Researcher: The starting design is a 64-residue minibinder against an anti-sigma factor antagonist from Planctomycetota.

Target: MSEQEINITNAAGGIMVSPEGDIDMHRSPELRNVLRSVNEKKPKRLIINLEKVGYMDSSGLATLVECMRTAKGNQTEMILCGMNDRVRAIFEIARLDQFFIIVPTVDDIAV

Starting binder: SAEVDAAFDRTAGEYFVLLNQLGRTLARMEREGATPETEREAARLYRLMDQKVRRMQELWALMN

Predicted structure:
């Protein structure tokens, strides 16, 4: 049953992508493919809900930076939400948090 | 511009190469203990990564 699961839903006026589990070098390629596919639709808003993500390494960070850069080129508002303290700290230690819109939960995203 | 976009992408790629190198250096230090050589290498990588983040910030500000 359990596989790397990446749920795609509509929420908060955009497309929401909700990966589950750790995002490491084994799981990043699937997430990258999903995010590229969503970005090709050029939505007004792309939300990445990290509430079920416990850990992320550099491959996950690289995937999100690539997604963010593409979203900016498409004029897509990219928002990260649901980070636990560990994942948020990884962004801050890497000094990449300043490039992202980060909010606590999907409910904190204005519609 | 396409030139600014490409420069950002290139700089981000260079940053992640450095981050991966730093991860390997830190893992070696944890496994074998820090030495003057590994400490110097980690310090070098941190400085280079900081330069790349600053460049990414400058380029990001120029993008629409």
């Amino acid at each position: 049953m359990s596989e790397q699961e990446i749920n795609i839903t509509n929420a908060a006026g955009g497309i929401m992508v909700s990966p589950e589990g750790d995002i490491d070098m084994h799981r990043s390629p699937e997430l990258r493919n999903v995010l590229r596919s969503v970005n090709e639709k050029k939505p007004k808003r792309l939300i990445i809900n990290l509430e079920k993500v416990g850990y992320m390494d550099s491959s996950g960070l690289a995937t999100l930076v690539e997604c963010m850069r593409t979203a900016k080129g498409n004029q897509t508002e990219m928002i990260l939400c649901g980070m636990n303290d560990r994942v948020r700290a990884i962004f801050e230690i890497a000094r990449l948090d300043q490039f992202f819109i980060i909010v606590p939960t999907v409910d904190d995203i204005a519609v | 511009s396409a030139e600014v976009d490409a420069a950002f992408d290139r700089t981000a790629g260079e940053y992640f190469v450095l981050l991966n190198q730093l991860g390997r250096t830190l893992a070696r230090m944890e496994r074998e203990g820090a030495t003057p050589e590994t400490e110097r290498e980690a310090a070098r990588l941190y400085r280079l990564m900081d330069q790349k983040v600053r460049r990414m910030q400058e380029l990001w500000a120029l993008m629409n």

How does it sit?

Modeller: Every structure and binding effect here comes from computation rather than experiment. The binder lays two helices across the target. On the first, Phe16 meets the target's Leu61, Ala62, Val65 and Leu96, Tyr15 hydrogen-bonds to its Ala94 backbone, and Phe8 and Asp9 engage its Arg69. On the second, Asp50 pairs with target Arg95, and Trp60 rests against target Met68, Lys72 and Phe99.

Researcher: What's the predicted effect of Y15F on binding?

Modeller: Negative. Tyr15 touches target Leu96 and bonds to the Ala94 backbone. Phenylalanine keeps the ring but drops the hydroxyl, and the candidate can't be placed reliably, suggesting that the hydrogen bond helps position the first helix.

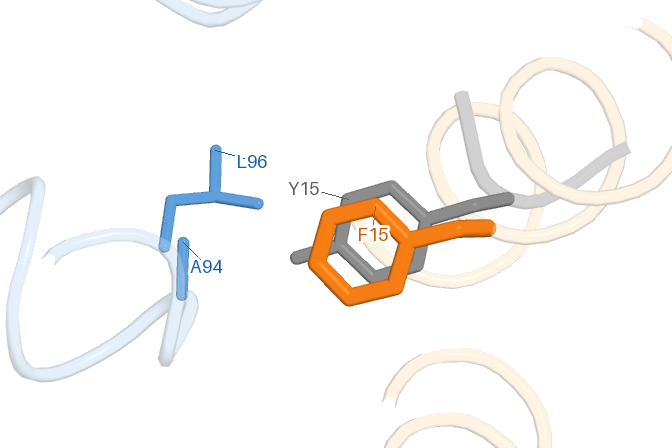
Y15F near target Ala94 and Leu96, with the old side chain gray, the new one orange and target residues blue. Throughout, dashed lines are the polar contacts of just the one model drawn; only those that persist from model to model count as bonds in the text.

Researcher: Does F8L leave binding better or worse than the current lead, still the starting design?

Modeller: Worse, by prediction. Phe8 lies against target Arg69, and with leucine the binding position becomes uncertain. A flat ring may suit arginine's side chain better than a smaller, branched group.

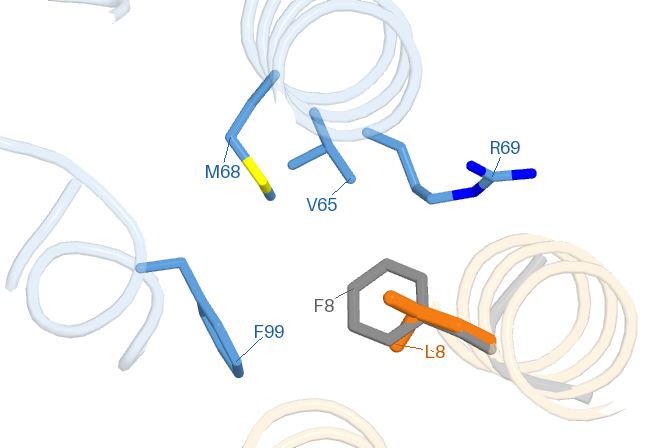
F8L laid onto the earlier pose, near target Val65, Met68, Arg69 and Phe99.

Researcher: Does predicted binding get worse or better with Y46N?

Modeller: Better, most likely. Tyr46, on the second helix, has no consistent partner, whereas asparagine hydrogen-bonds to target Arg95, which may help. The binder's Val53 also shifts from that arginine to target Phe99. This candidate becomes the current lead.

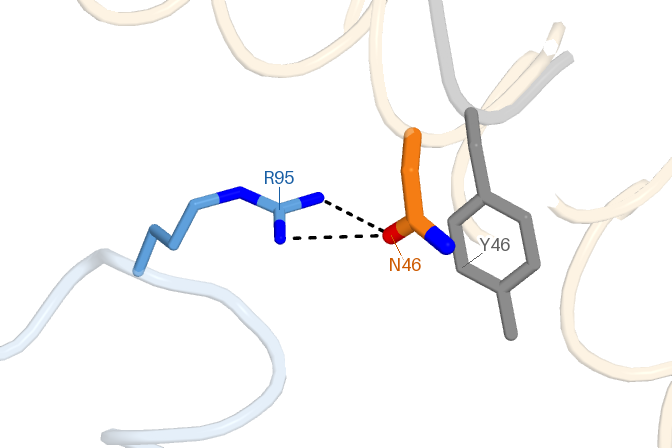
Y46N near target Arg95.

Researcher: What would you expect from D9E?

Modeller: Expect weaker binding, likely. Aspartate and glutamate both touch target Arg69 and form a salt bridge with it, so the contacts don't explain the loss. The longer, more flexible side chain may cost more to hold in place.

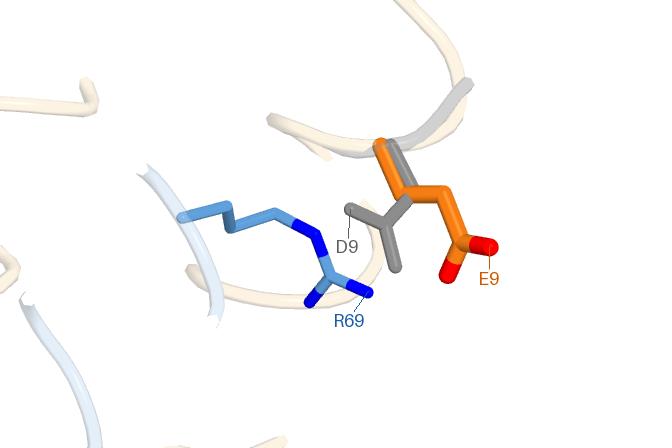
D9E near target Arg69.

Researcher: With Asn46 now present, is the predicted effect of F8L on affinity positive, negative or null?

Modeller: Strongly negative. Replacing the ring beside target Arg69 again leaves no trustworthy arrangement of the complex. Asn46 apparently can't compensate, so Phe8 stays.

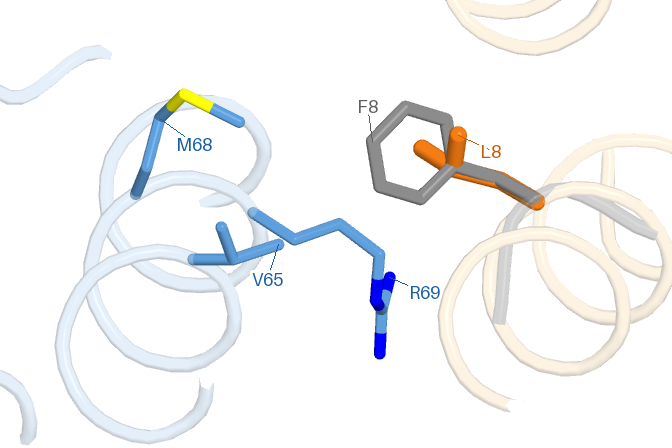
F8L laid onto the earlier pose, near target Val65, Met68 and Arg69.

Researcher: What's the predicted effect of Y15A?

Modeller: Negative. Alanine gives up both the hydrogen bond to target Ala94 and the packing against Ala94 and Leu96. The binder's Met49 now touches Ala94 and its Val53 touches Arg95, without making up the loss. Both replacements of Tyr15 lack its hydroxyl, which supports a role for that bond.

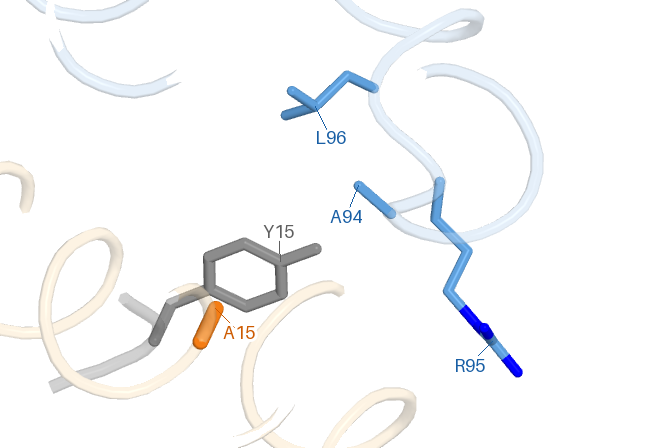
Y15A near target Ala94, Arg95 and Leu96.

Researcher: Does N46I leave binding better or worse than the current lead?

Modeller: Neither; predicted binding looks about equal. Isoleucine loses the hydrogen bond to target Arg95, while the binder's Val53 regains contact with that arginine. So the bond seems dispensable, and may not be why Y46N helps. Asn46 is kept.

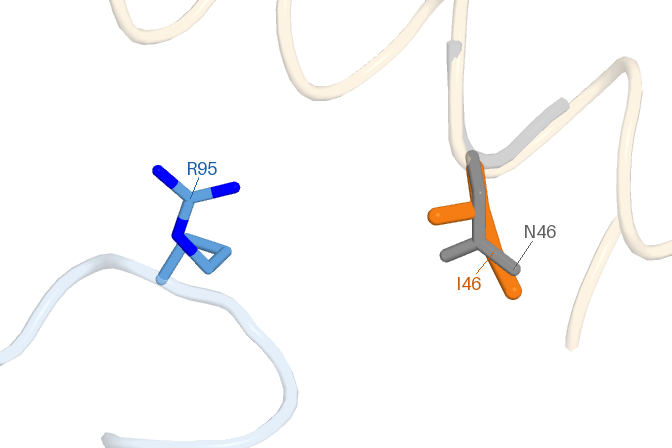
N46I near target Arg95.

Researcher: Does predicted binding get worse or better with F16K?

Modeller: Much worse, most likely. Phe16 occupies the nonpolar patch formed by target Leu61, Ala62, Val65 and Leu96. With lysine, the binder has no dependable placement, plausibly because burying a charge there is costly.

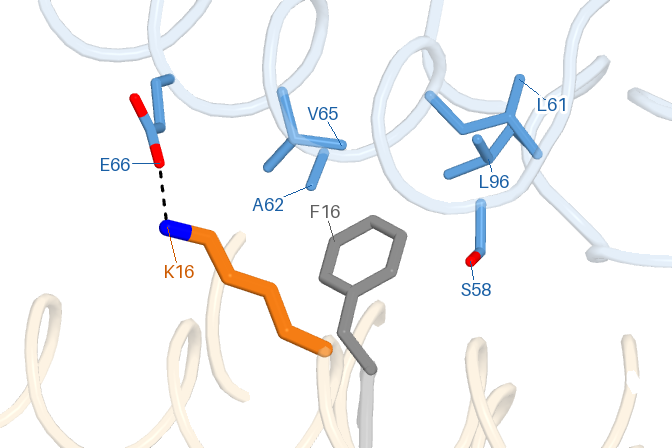
F16K near target Ser58, Leu61, Ala62, Val65, Glu66 and Leu96.

Researcher: What would you expect from F16Y?

Modeller: Expect far weaker binding. Tyrosine keeps the ring, yet this complex is also uncertain. Its hydroxyl may crowd the same patch or lack a hydrogen-bond partner. Together with lysine, it suggests that this spot tolerates polar groups poorly.

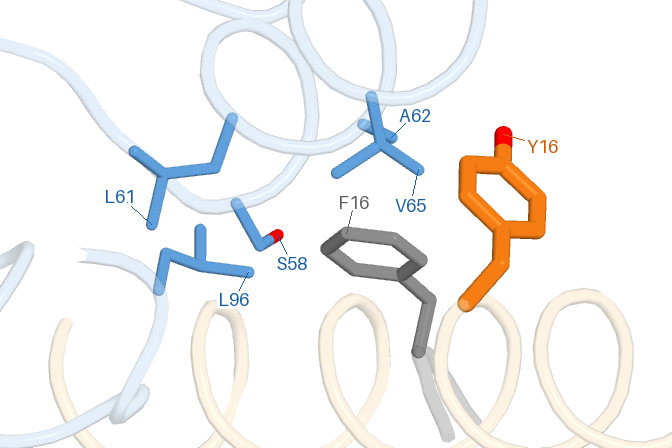
F16Y near target Ser58, Leu61, Ala62, Val65 and Leu96.

Researcher: Is the predicted effect of L26R on affinity positive, negative or null?

Modeller: Positive. Neither leucine nor arginine at this first-helix position touches the target consistently, and the binder's Val53 loses target Phe99, so the contacts offer no explanation. The candidate becomes the current lead, carrying Y46N+L26R.

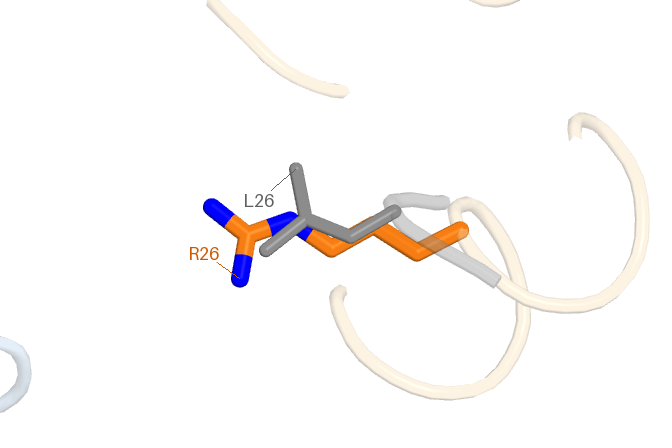
L26R, with no target residue close enough to be drawn.

Researcher: What's the predicted effect of D9E on this new lead?

Modeller: Negative. Glutamate keeps the salt bridge and adds packing against target Arg69, while the binder's Val53 returns to target Phe99. More contact doesn't guarantee improvement: the shorter aspartate is preferred in both backgrounds, perhaps for its geometry.

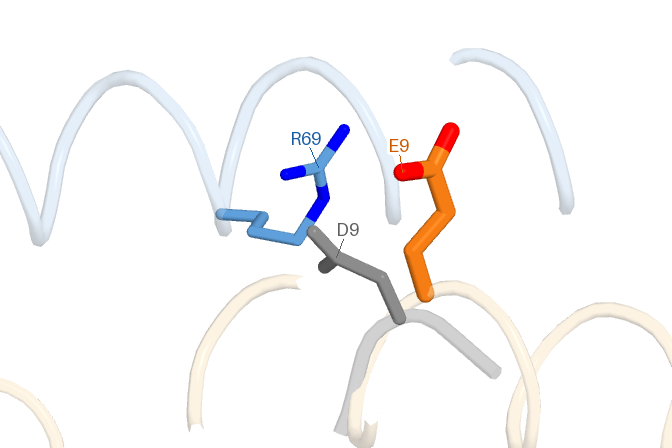
D9E beside target Arg69.

Researcher: Does Q57K leave binding better or worse than the current lead?

Modeller: Neither, by prediction. Gln57 touches target Phe99; lysine does too, and also touches and hydrogen-bonds to target Gln98. The binder's Val53 gains Phe99, but its Asp5 and Leu19 lose target Arg69 and Ser58 respectively. These changes may cancel, and Gln57 stays.

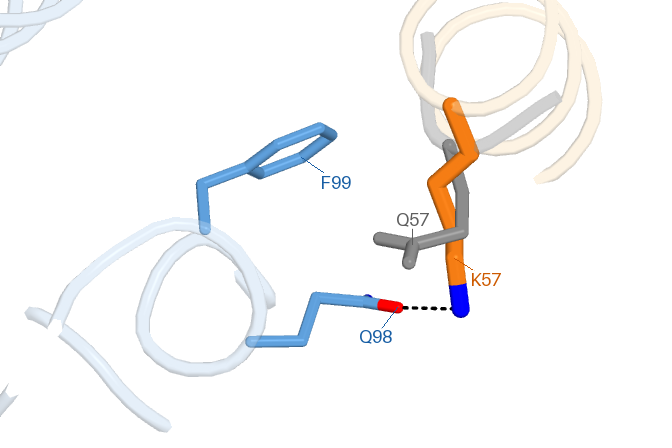
Q57K near target Gln98 and Phe99.

Researcher: Does predicted binding get worse or better with W60L?

Modeller: Much better, most likely. Trp60, late in the second helix, touches target Met68, Arg69, Lys72 and Phe99, and leucine keeps all but Arg69. The first helix adjusts too: Phe8 gains target Val65, Leu19 trades target Ser58 for Ala94, and Arg26 reaches target Ile93, although Phe16 loses target Leu96. A smaller nonpolar side chain may let the whole binder settle more snugly. The current lead is now Y46N+L26R+W60L.

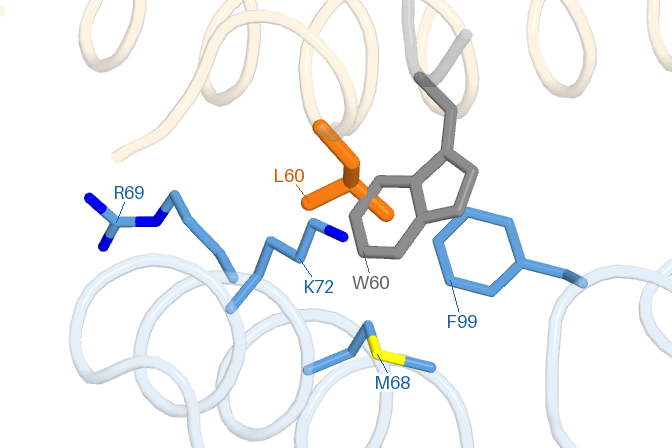
W60L near target Met68, Arg69, Lys72 and Phe99.

Researcher: What would you expect from M49D?

Modeller: Expect much weaker binding. Met49 lies against target Ala94 and Arg95, whereas aspartate only grazes the arginine. The binder's Phe8 and Arg26 also lose target Phe99 and Ile93 respectively. Phe16 regains target Leu96, and Asn46 and Gln57 hydrogen-bond to target Arg95 and Gln98, but that isn't enough. Methionine's long nonpolar chain seems more useful here than an opposite charge near the arginine.

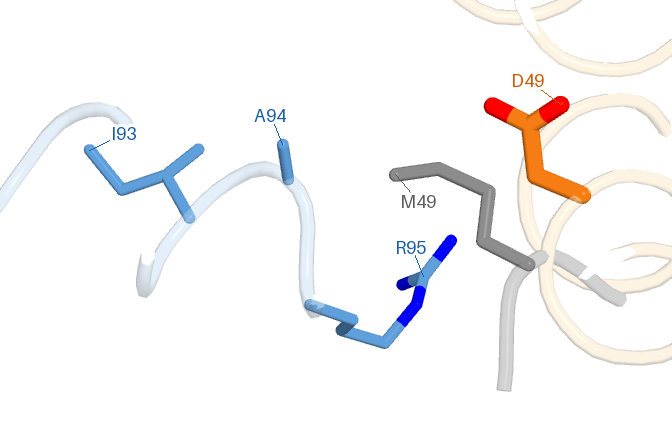
M49D near target Ile93, Ala94 and Arg95.

Researcher: Is the predicted effect of the reversion N46Y positive, negative or null?

Modeller: Null. Both side chains now lean against target Arg95, though the binder's Met49 loses that contact in the tyrosine candidate. Asparagine's earlier advantage seems to depend on the background. It stays in the lead.

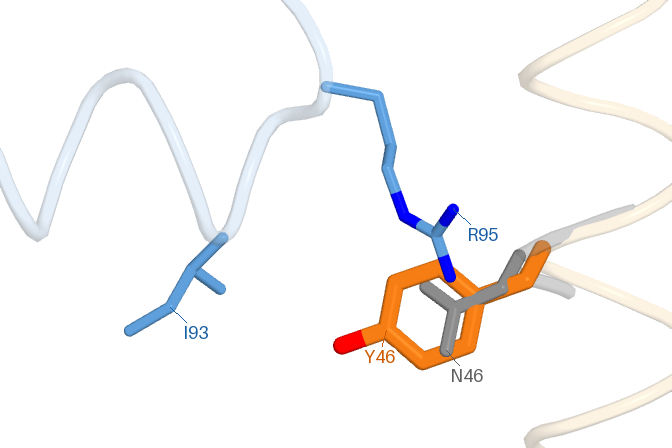
N46Y near target Ile93 and Arg95.

Researcher: What's the predicted effect of N20E?

Modeller: Neutral. Asn20 hydrogen-bonds to target Ser58 in the starting design, but only brushes it in the current lead. Glutamate has no consistent partner, so there is probably little to lose or gain. Asn20 remains.

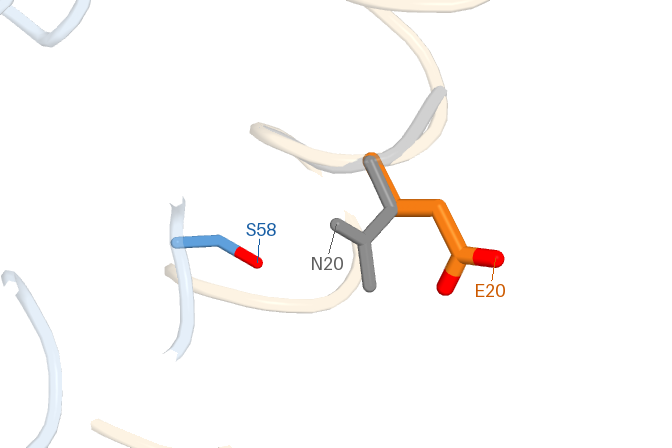
N20E near target Ser58.

Researcher: Does V53I leave binding better or worse than the current lead?

Modeller: Neither; the predictions are about equal. Valine touches target Phe99, while the slightly larger isoleucine meets target Arg95 and Leu96 instead, and the binder's Asp50 adds packing against Arg95. It looks like an even exchange, and Val53 stays.

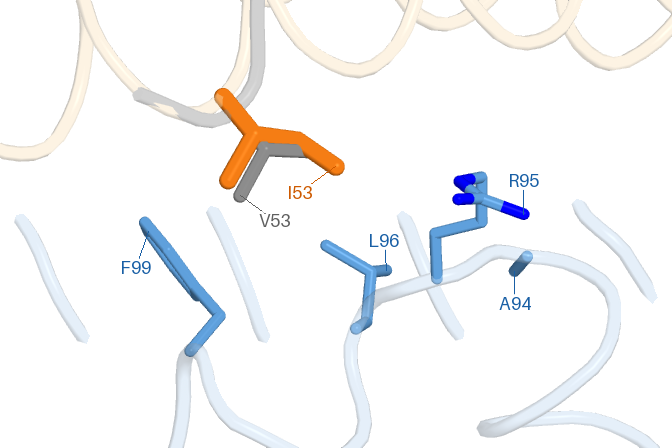
V53I near target Ala94, Arg95, Leu96 and Phe99.

Researcher: Which design comes out best overall?

Modeller: The one with L26R+Y46N+W60L. It is predicted to bind far better than the start, with a confidently modelled interface, and W60L supplies the largest step.

Final binder: SAEVDAAFDRTAGEYFVLLNQLGRTRARMEREGATPETEREAARLNRLMDQKVRRMQELLALMN

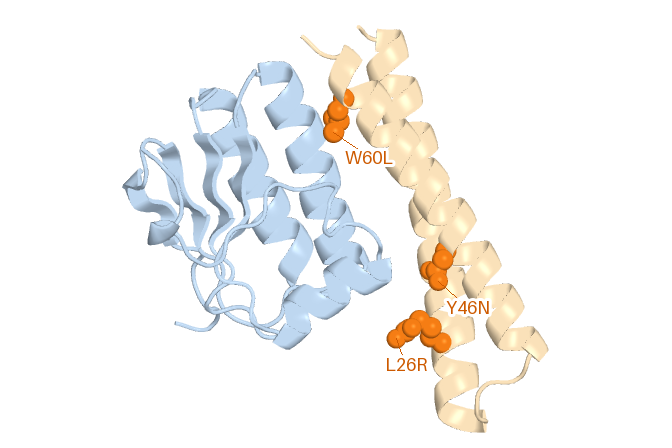
The final complex, with the target pale blue, the binder pale orange and side chains that differ from the start as orange spheres.

Researcher: What does this target want from a binder?

Modeller: The predictions favor a nonpolar core with a few well-placed polar contacts. On the binder's first helix, that means Phe16 against target Leu61, Ala62 and Val65, an aromatic Phe8 by Val65, Arg69 and Phe99, a Tyr15 hydroxyl for the Ala94 backbone, and a short acidic Asp9 for Arg69. Arginine is favored over leucine at binder position 26, for unclear reasons.

On the second helix, they favor compact, nonpolar Leu60 against target Met68, Lys72 and Phe99, and long, nonpolar Met49 across Ala94 and Arg95. The binder's Asp50, Met56 and Met63 also make contacts, but no candidate probes them. Binder positions 20, 46, 53 and 57 tolerate the alternatives tried on the later leads.

The predictions argue against polar groups at binder position 16, aspartate at 49, tryptophan's bulk at 60, leucine at 8, glutamate at 9, and removing the hydroxyl at 15.